# A minibinder for a SANT/Myb domain of Hexamita inflata

The target was a SANT/Myb domain from Hexamita inflata. Its site comprised a long helix bearing aliphatic and polar side chains, a basic loop, and a second helical stretch with exposed aromatic rings.

Target sequence: MDVFNKQLQSVYLLTQIEELQKQILDLKTQRSSKTQQPALESKTKRSRWTSQEDQKLLQLVKKHGVRSYAFLAEQMQDKLPDQVYFKIRYLKQLYQNSKEDSRVCNQYKDWFSFLSQCM

The binder was a 91-residue protein with four helices.

Starting sequence: SKREKRRLLERYERRLEELMKRPAYDDDEFQAAHVKTRVMREVMRKLGRVEPFSLEEIVAELERDLDPDDVDDVLDDINELLKEYRAILLQ

Predicted complex (target, then binder):
Amino acid sequence: MDVFNKQLQSVYLLTQIEELQKQILDLKTQRSSKTQQPALESKTKRSRWTSQEDQKLLQLVKKHGVRSYAFLAEQMQDKLPDQVYFKIRYLKQLYQNSKEDSRVCNQYKDWFSFLSQCM
Amino acid sequence: SKREKRRLLERYERRLEELMKRPAYDDDEFQAAHVKTRVMREVMRKLGRVEPFSLEEIVAELERDLDPDDVDDVLDDINELLKEYRAILLQ
Repeated sequence: MDVFNKQLQSVYLLTQIEELQKQILDLKTQRSSKTQQPALESKTKRSRWTSQEDQKLLQLVKKHGVRSYAFLAEQMQDKLPDQVYFKIRYLKQLYQNSKEDSRVCNQYKDWFSFLSQCM
Repeated sequence: SKREKRRLLERYERRLEELMKRPAYDDDEFQAAHVKTRVMREVMRKLGRVEPFSLEEIVAELERDLDPDDVDDVLDDINELLKEYRAILLQ
């Protein structure tokens, strides 16, 4: 790499970092005045998977397999590929660690039935 | 200092790997850990490749999937990474 170009990259990166740190500080100050909302409302802001979404993903995985998270997310319409990946990974982990817990088994009955046939 | 940058990013990556290994008690906790990890890895990737990134886009992604307190936690983690990375650049 040209020494001159490397020096220019460092200057631009430093400038970018300093601007980002300023923006983060400004955002946190603004969010402090905003976060006086009740804790119950803050919990409802998460992109939580509903039972209907869980079942829809299961049907898609049964039909198409897990060959492309981007494709599955496209079929879900309201999920990103990473969200689909993490959900499937969480379900596999939960199945392995909690398959004897009746509460968890009831909540994910159809998923666990499917995973027992594939794992 | 190239080696220092690499070691810093490797240290953060190991911390994210440990976060991902922790058992979660519910779906929300599991999703939050993975969203934090995804966003931190993207920031680390862009720092290492000297690519521009937008805090506005990062915050929008975080706010879609995380509670405000968790968004603040990730922003704190990003800021700490930026501080350490900047310190190496200034050596």

All structures and binding effects were computed from modelled interfaces, not measured. Each design was compared with the parent sequence, meaning the best one up to that point.

## Design 1: F53M

For F53M, the predicted binding verdict was unfavorable. The binder's Phe53, in the loop between helices 2 and 3, had rested against target Leu20. With flexible methionine there, the complex could not be modelled reliably, so no new contacts were available to explain the decline.

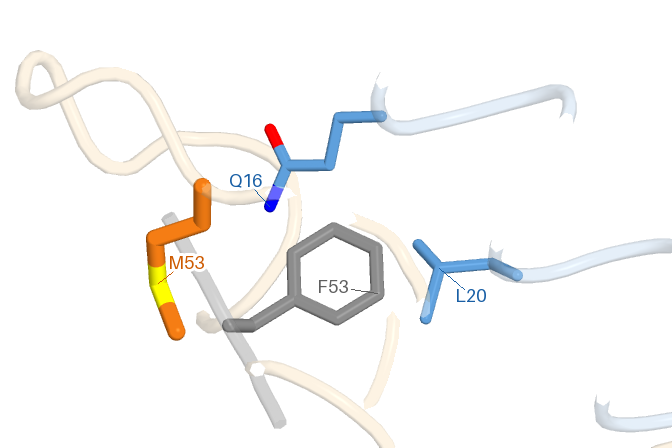
F53M laid onto the parent's pose, with the old side chain gray, the new one orange, and target Gln16 and Leu20 blue. Here and below, any dashes link polar atoms that lie close in one sampled model; the description keeps to bonds found in a majority of the models.

## Design 2: E29D

Predicted affinity was maintained after E29D. Neither glutamate nor the shorter aspartate at this helix 2 position kept a steady contact with the target, and the charge was conserved. The parent sequence was retained.

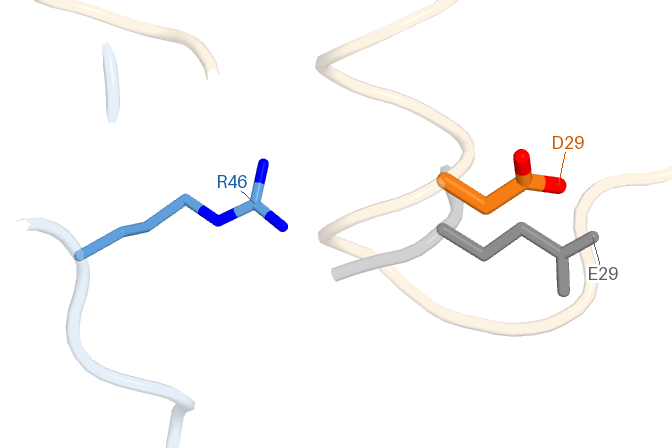
E29D, shown with target Arg46.

## Design 3: Q31M

Computed affinity following Q31M turned out about the same. The binder's Gln31, in helix 2, had only grazed target Arg48, Trp49 and Gln83, whereas methionine lay against Ser47 and Phe86. The added packing brought no evident benefit, and glutamine stayed.

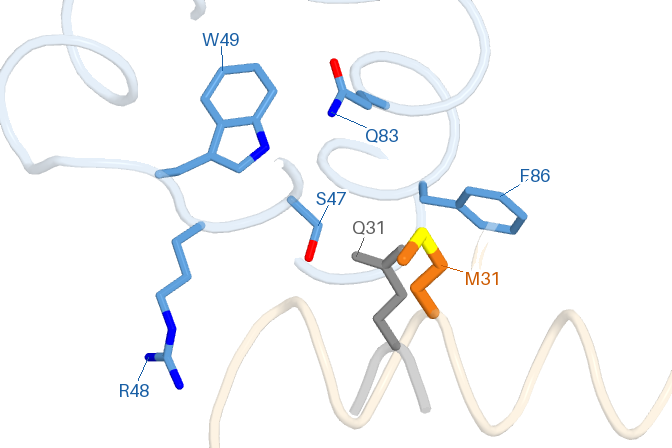
Q31M among target Ser47, Arg48, Trp49, Gln83 and Phe86.

## Design 4: F53I

The predicted verdict on F53I was strongly favorable. Isoleucine kept the loop's contact with target Leu20 and added both packing and a backbone hydrogen bond with Gln16. Nearby, binder Val50 gained contacts with target Tyr12 and Gln9, although helix 4 lost some packing.

Isoleucine branches at its beta carbon, which restricts the backbone and may have settled the loop against the target helix. This design became the parent sequence.

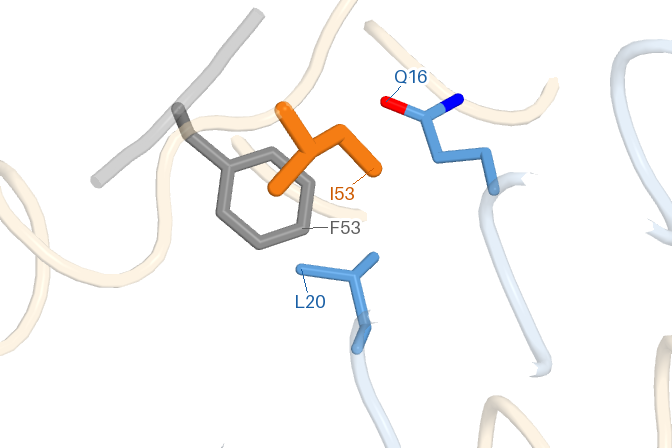
F53I beside target Gln16 and Leu20.

## Design 5: I53T and L75M

Modelled affinity decreased sharply with I53T and L75M. In the parent, Ile53 had engaged target Gln16 and Leu20, while Leu75 in helix 4 had just brushed target Ile24. The variant yielded no dependable pose. Threonine is beta-branched but smaller and more polar than isoleucine, so it may have suited the leucine surface poorly, though the two replacements could not be judged separately. Neither was kept.

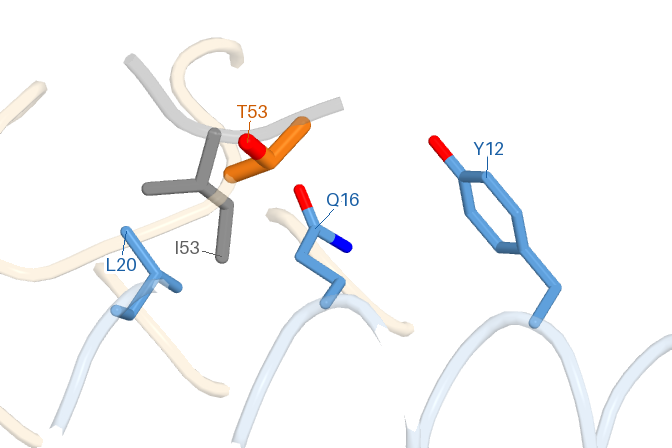
I53T laid onto the parent's pose, with target Tyr12, Gln16 and Leu20.

## Design 6: I53L

Predicted affinity after I53L came out far lower. Leucine still met target Leu20 but lost the packing and hydrogen bond with Gln16, and binder Glu51 lost its backbone bond to that same residue. Since leucine and isoleucine are isomers, shape probably mattered more than hydrophobicity alone. Isoleucine remained.

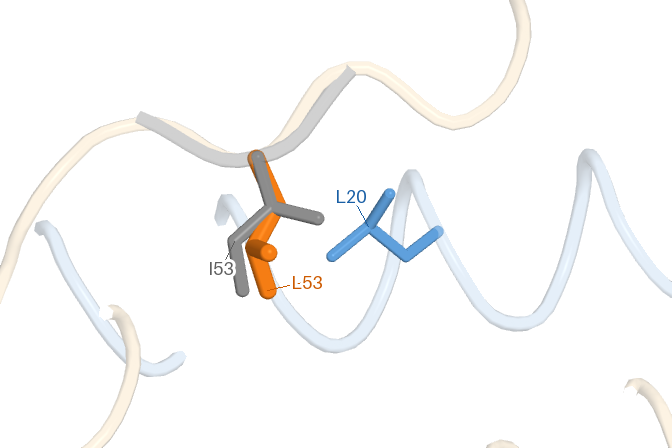
I53L near target Leu20, with the parent binder laid onto the new pose.

## Design 7: K21W and Q31Y

For K21W with Q31Y, the computed verdict was neutral. In helix 1, tryptophan reached target Arg89, where lysine had made no lasting contact. In helix 2, the parent's Gln31 touched target Phe86, and tyrosine extended this to Asp82 and Gln83. Binder Phe30, however, lost contact with target Gln93. The two rings offered no net advantage and were not carried forward.

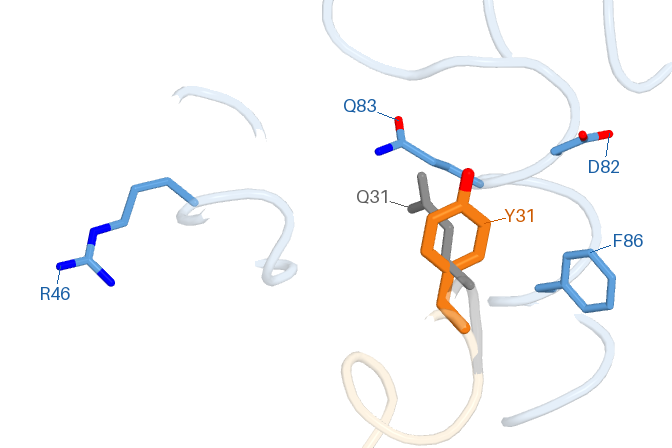
Q31Y with target Arg46, Asp82, Gln83 and Phe86.

## Design 8: D65Y and D67F

Relative to the parent sequence, predicted affinity increased with D65Y and D67F. Binder Asp65, in helix 3, had lacked a steady partner. Tyrosine packed against target Leu80, Asp82 and Gln83, hydrogen-bonded to Asp82, and made a backbone hydrogen bond to Arg48. In the following loop, binder position 67 gave up a salt bridge to target Arg46, but its new phenylalanine lay against both that arginine and Arg48.

Aromatic rings can pack well along arginine side chains, and removing acidic groups near target Asp82 may also have helped. Neither replacement was tested alone, and both entered the parent sequence.

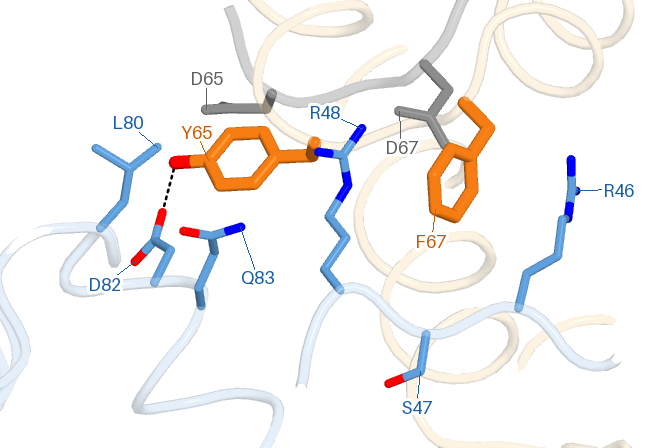
D65Y and D67F with target Arg46, Ser47, Arg48, Leu80, Asp82 and Gln83.

## Design 9: D27A

Computed affinity following D27A proved higher. Binder Asp27, at the start of helix 2, had formed a salt bridge with target Lys87 and a hydrogen bond with Ser47. Alanine lost both but still packed against target Lys87 and Tyr90, and binder Ala24 and Tyr25 gained backbone hydrogen bonds to that tyrosine. The smaller side chain may have let the preceding loop sit more closely, outweighing the lost polar contacts. The replacement was carried forward.

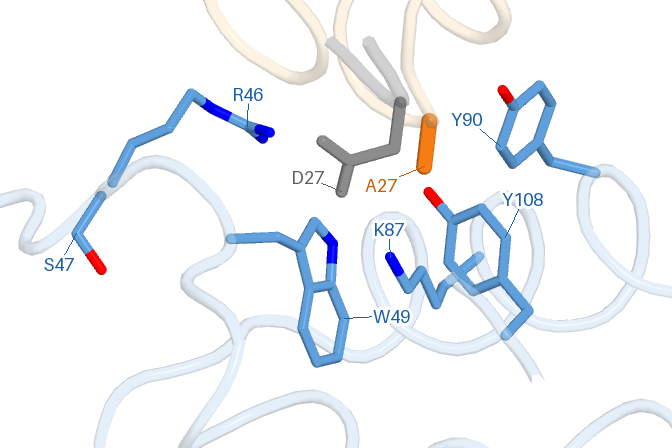
D27A with target residues including Ser47, Lys87 and Tyr90.

## Design 10: K83S

The modelled verdict on K83S was neutral. Binder Lys83, in helix 4, had scarcely reached target Gln21, whereas serine hydrogen-bonded to it. Such a bond competes with water, which may explain why it added little. The parent was unchanged.

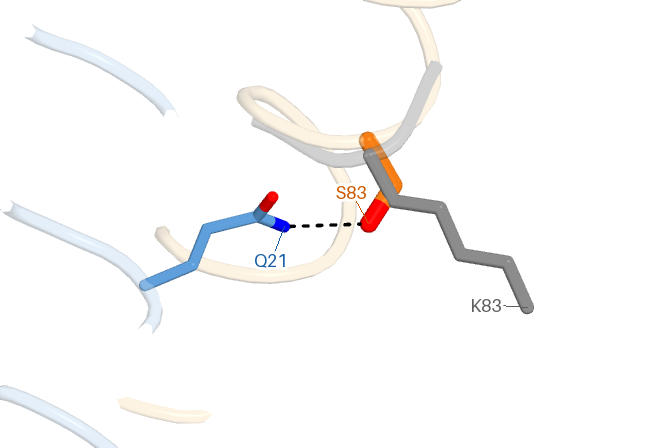
K83S beside target Gln21.

## Design 11: L75H

Expected affinity decreased after L75H. Binder Leu75 had lightly touched target Ile24 and Leu27, and histidine remained marginal, also grazing Arg31. Among several changes elsewhere, binder Val59 lost its packing against target Leu27. A polar ring may have fitted poorly beside this aliphatic patch, though such faint direct contacts left the cause uncertain. Leucine was retained.

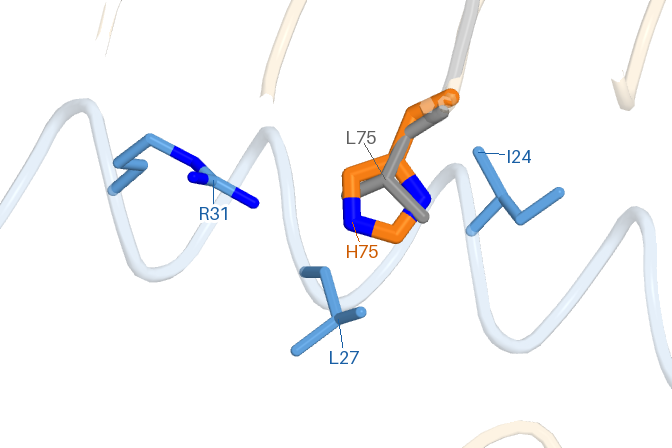
L75H with target Ile24, Leu27 and Arg31.

## Design 12: V71D and L89Y

Predicted affinity turned out lower with V71D and L89Y, both in helix 4. Aspartate exchanged valine's packing against target Arg31 for a salt bridge, while binder Pro68 lost its backbone hydrogen bond to that arginine. Tyrosine kept leucine's contacts with target Leu13 and Leu14 and added Ser10. Either replacement could have been costly, since each put a polar group where an aliphatic one had packed. Both were dropped.

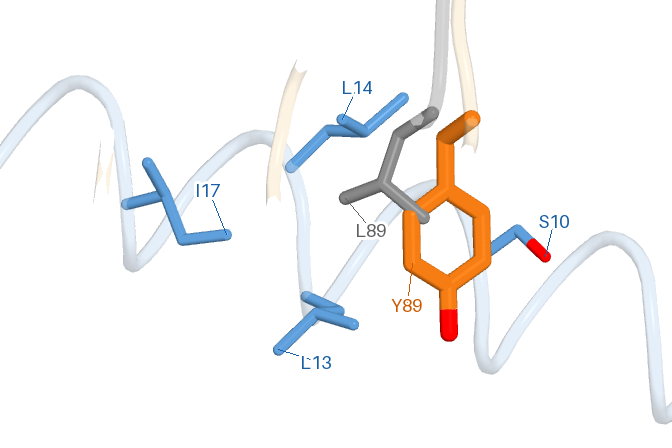
L89Y with target Ser10, Leu13, Leu14 and Ile17.

## Design 13: D26P

For D26P, the computed verdict was strongly unfavorable. Binder Asp26, in the loop before helix 2, had only skimmed target Tyr90. Proline packed against target Arg48, but binder Asp28 lost its contact with that arginine and its hydrogen bond to the backbone of target Trp49. The bond from binder Ala24 to target Tyr90 also disappeared. Proline's constrained backbone probably disturbed its neighbors, and it was not kept.

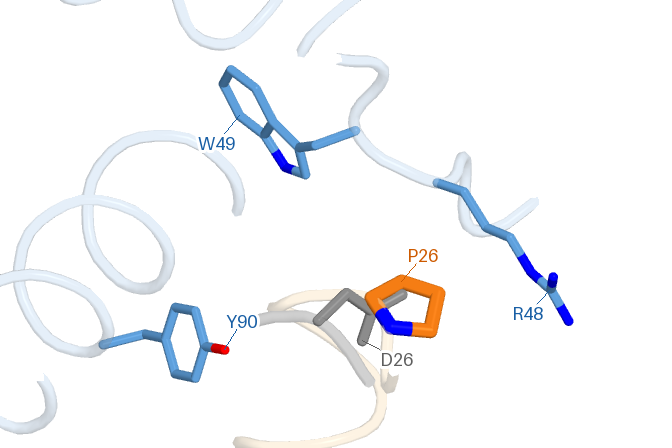
D26P with target Arg48, Trp49 and Tyr90.

## Design 14: D26W and E51Y

Modelled affinity fell steeply with D26W and E51Y, both in loops. Tryptophan met target Lys92, in place of aspartate's slight contact with Tyr90, and tyrosine lost the backbone hydrogen bond that binder Glu51 had made to target Gln16. The pose shifted, separating binder Phe30 from target Phe86 and binder Asp28 from target Arg48 and Trp49.

The Asp28 losses echoed design 13, suggesting that binder Asp26 supported the local structure, as aspartate often does just before a helix. E51Y may also have contributed, and neither replacement was retained.

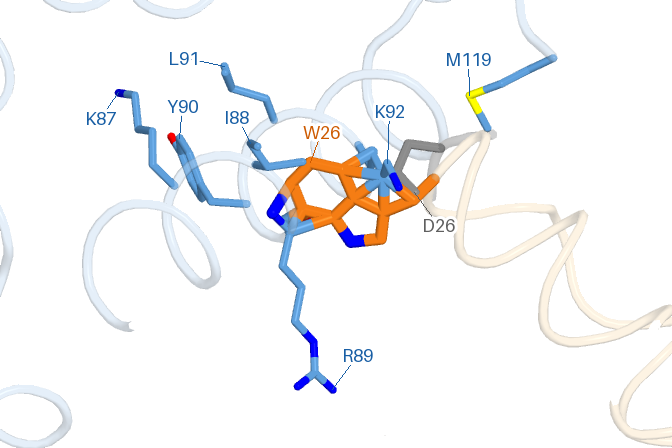
D26W with target residues including Tyr90 and Lys92, and the parent binder laid onto the new pose.

## Design 15: Y25K

Predicted affinity after Y25K was essentially unchanged. Tyrosine and lysine at this loop position both made a backbone hydrogen bond to target Tyr90, an interaction that apparently did not require the binder's ring. The parent sequence stood.

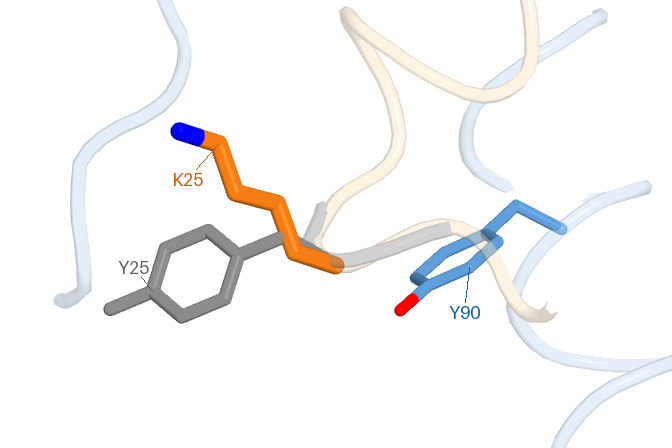
Y25K beside target Tyr90.

## Design 16: L82M

The computed verdict on L82M was neutral. Binder Leu82, in helix 4, had nestled against target Ile17, Leu20 and Gln21, and methionine kept all but the Leu20 contact. A similarly sized nonpolar side chain seemed adequate, but it was not adopted.

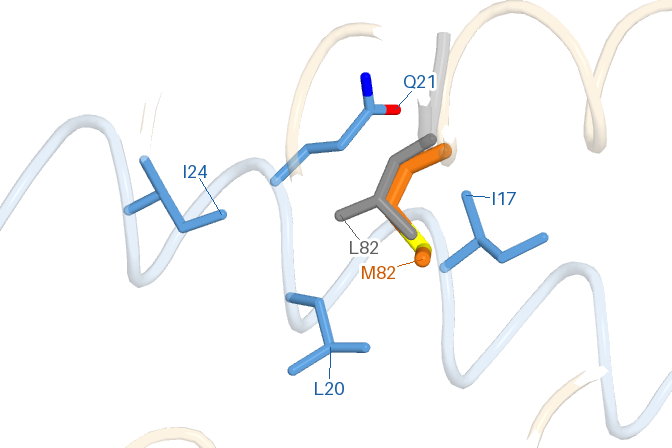
L82M with target Ile17, Leu20, Gln21 and Ile24.

## The resulting binder and the target's preferences

Design 9 ranked best overall, carrying D27A, F53I, D65Y and D67F. Its interface was modelled with confidence, and its predicted binding was far better than that of the starting sequence.

Final sequence: SKREKRRLLERYERRLEELMKRPAYDADEFQAAHVKTRVMREVMRKLGRVEPISLEEIVAELERYLFPDDVDDVLDDINELLKEYRAILLQ

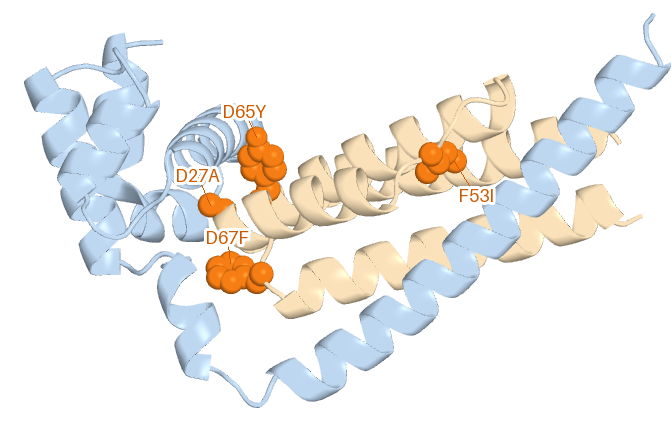
The final complex, with the target pale blue, the binder pale orange, and the side chains that differ from the start as orange spheres.

Along the target's long helix, the predictions favored nonpolar packing from binder Leu47, Val50, Leu55, Val59, Leu82, Leu89 and Leu90. Salt bridges flanked this surface, joining binder Glu63 and Asp72 to target Arg31, binder Asp76 to target Lys28, and binder Arg86 to target Glu18. The clearest preference was for isoleucine, both nonpolar and beta-branched, at binder position 53, opposite target Gln16 and Leu20.

Across the rest of the site, the best model placed binder Phe30 and His34 against target Phe86, a small alanine at position 27 beside target Tyr90, and the binder's aromatic pair Tyr65 and Phe67 against target Asp82 and the basic loop.

The predictions argued against phenylalanine, leucine or methionine at binder position 53, proline at 26 and histidine at 75. They also disfavored I53T with L75M, V71D with L89Y, and D26W with E51Y, each judged only as a pair. Extra contacts at binder positions 21, 31 and 83 brought no evident gain, whereas the favored designs preserved the loops' backbone hydrogen bonds to target Gln16 and, in the best case, added those to Tyr90.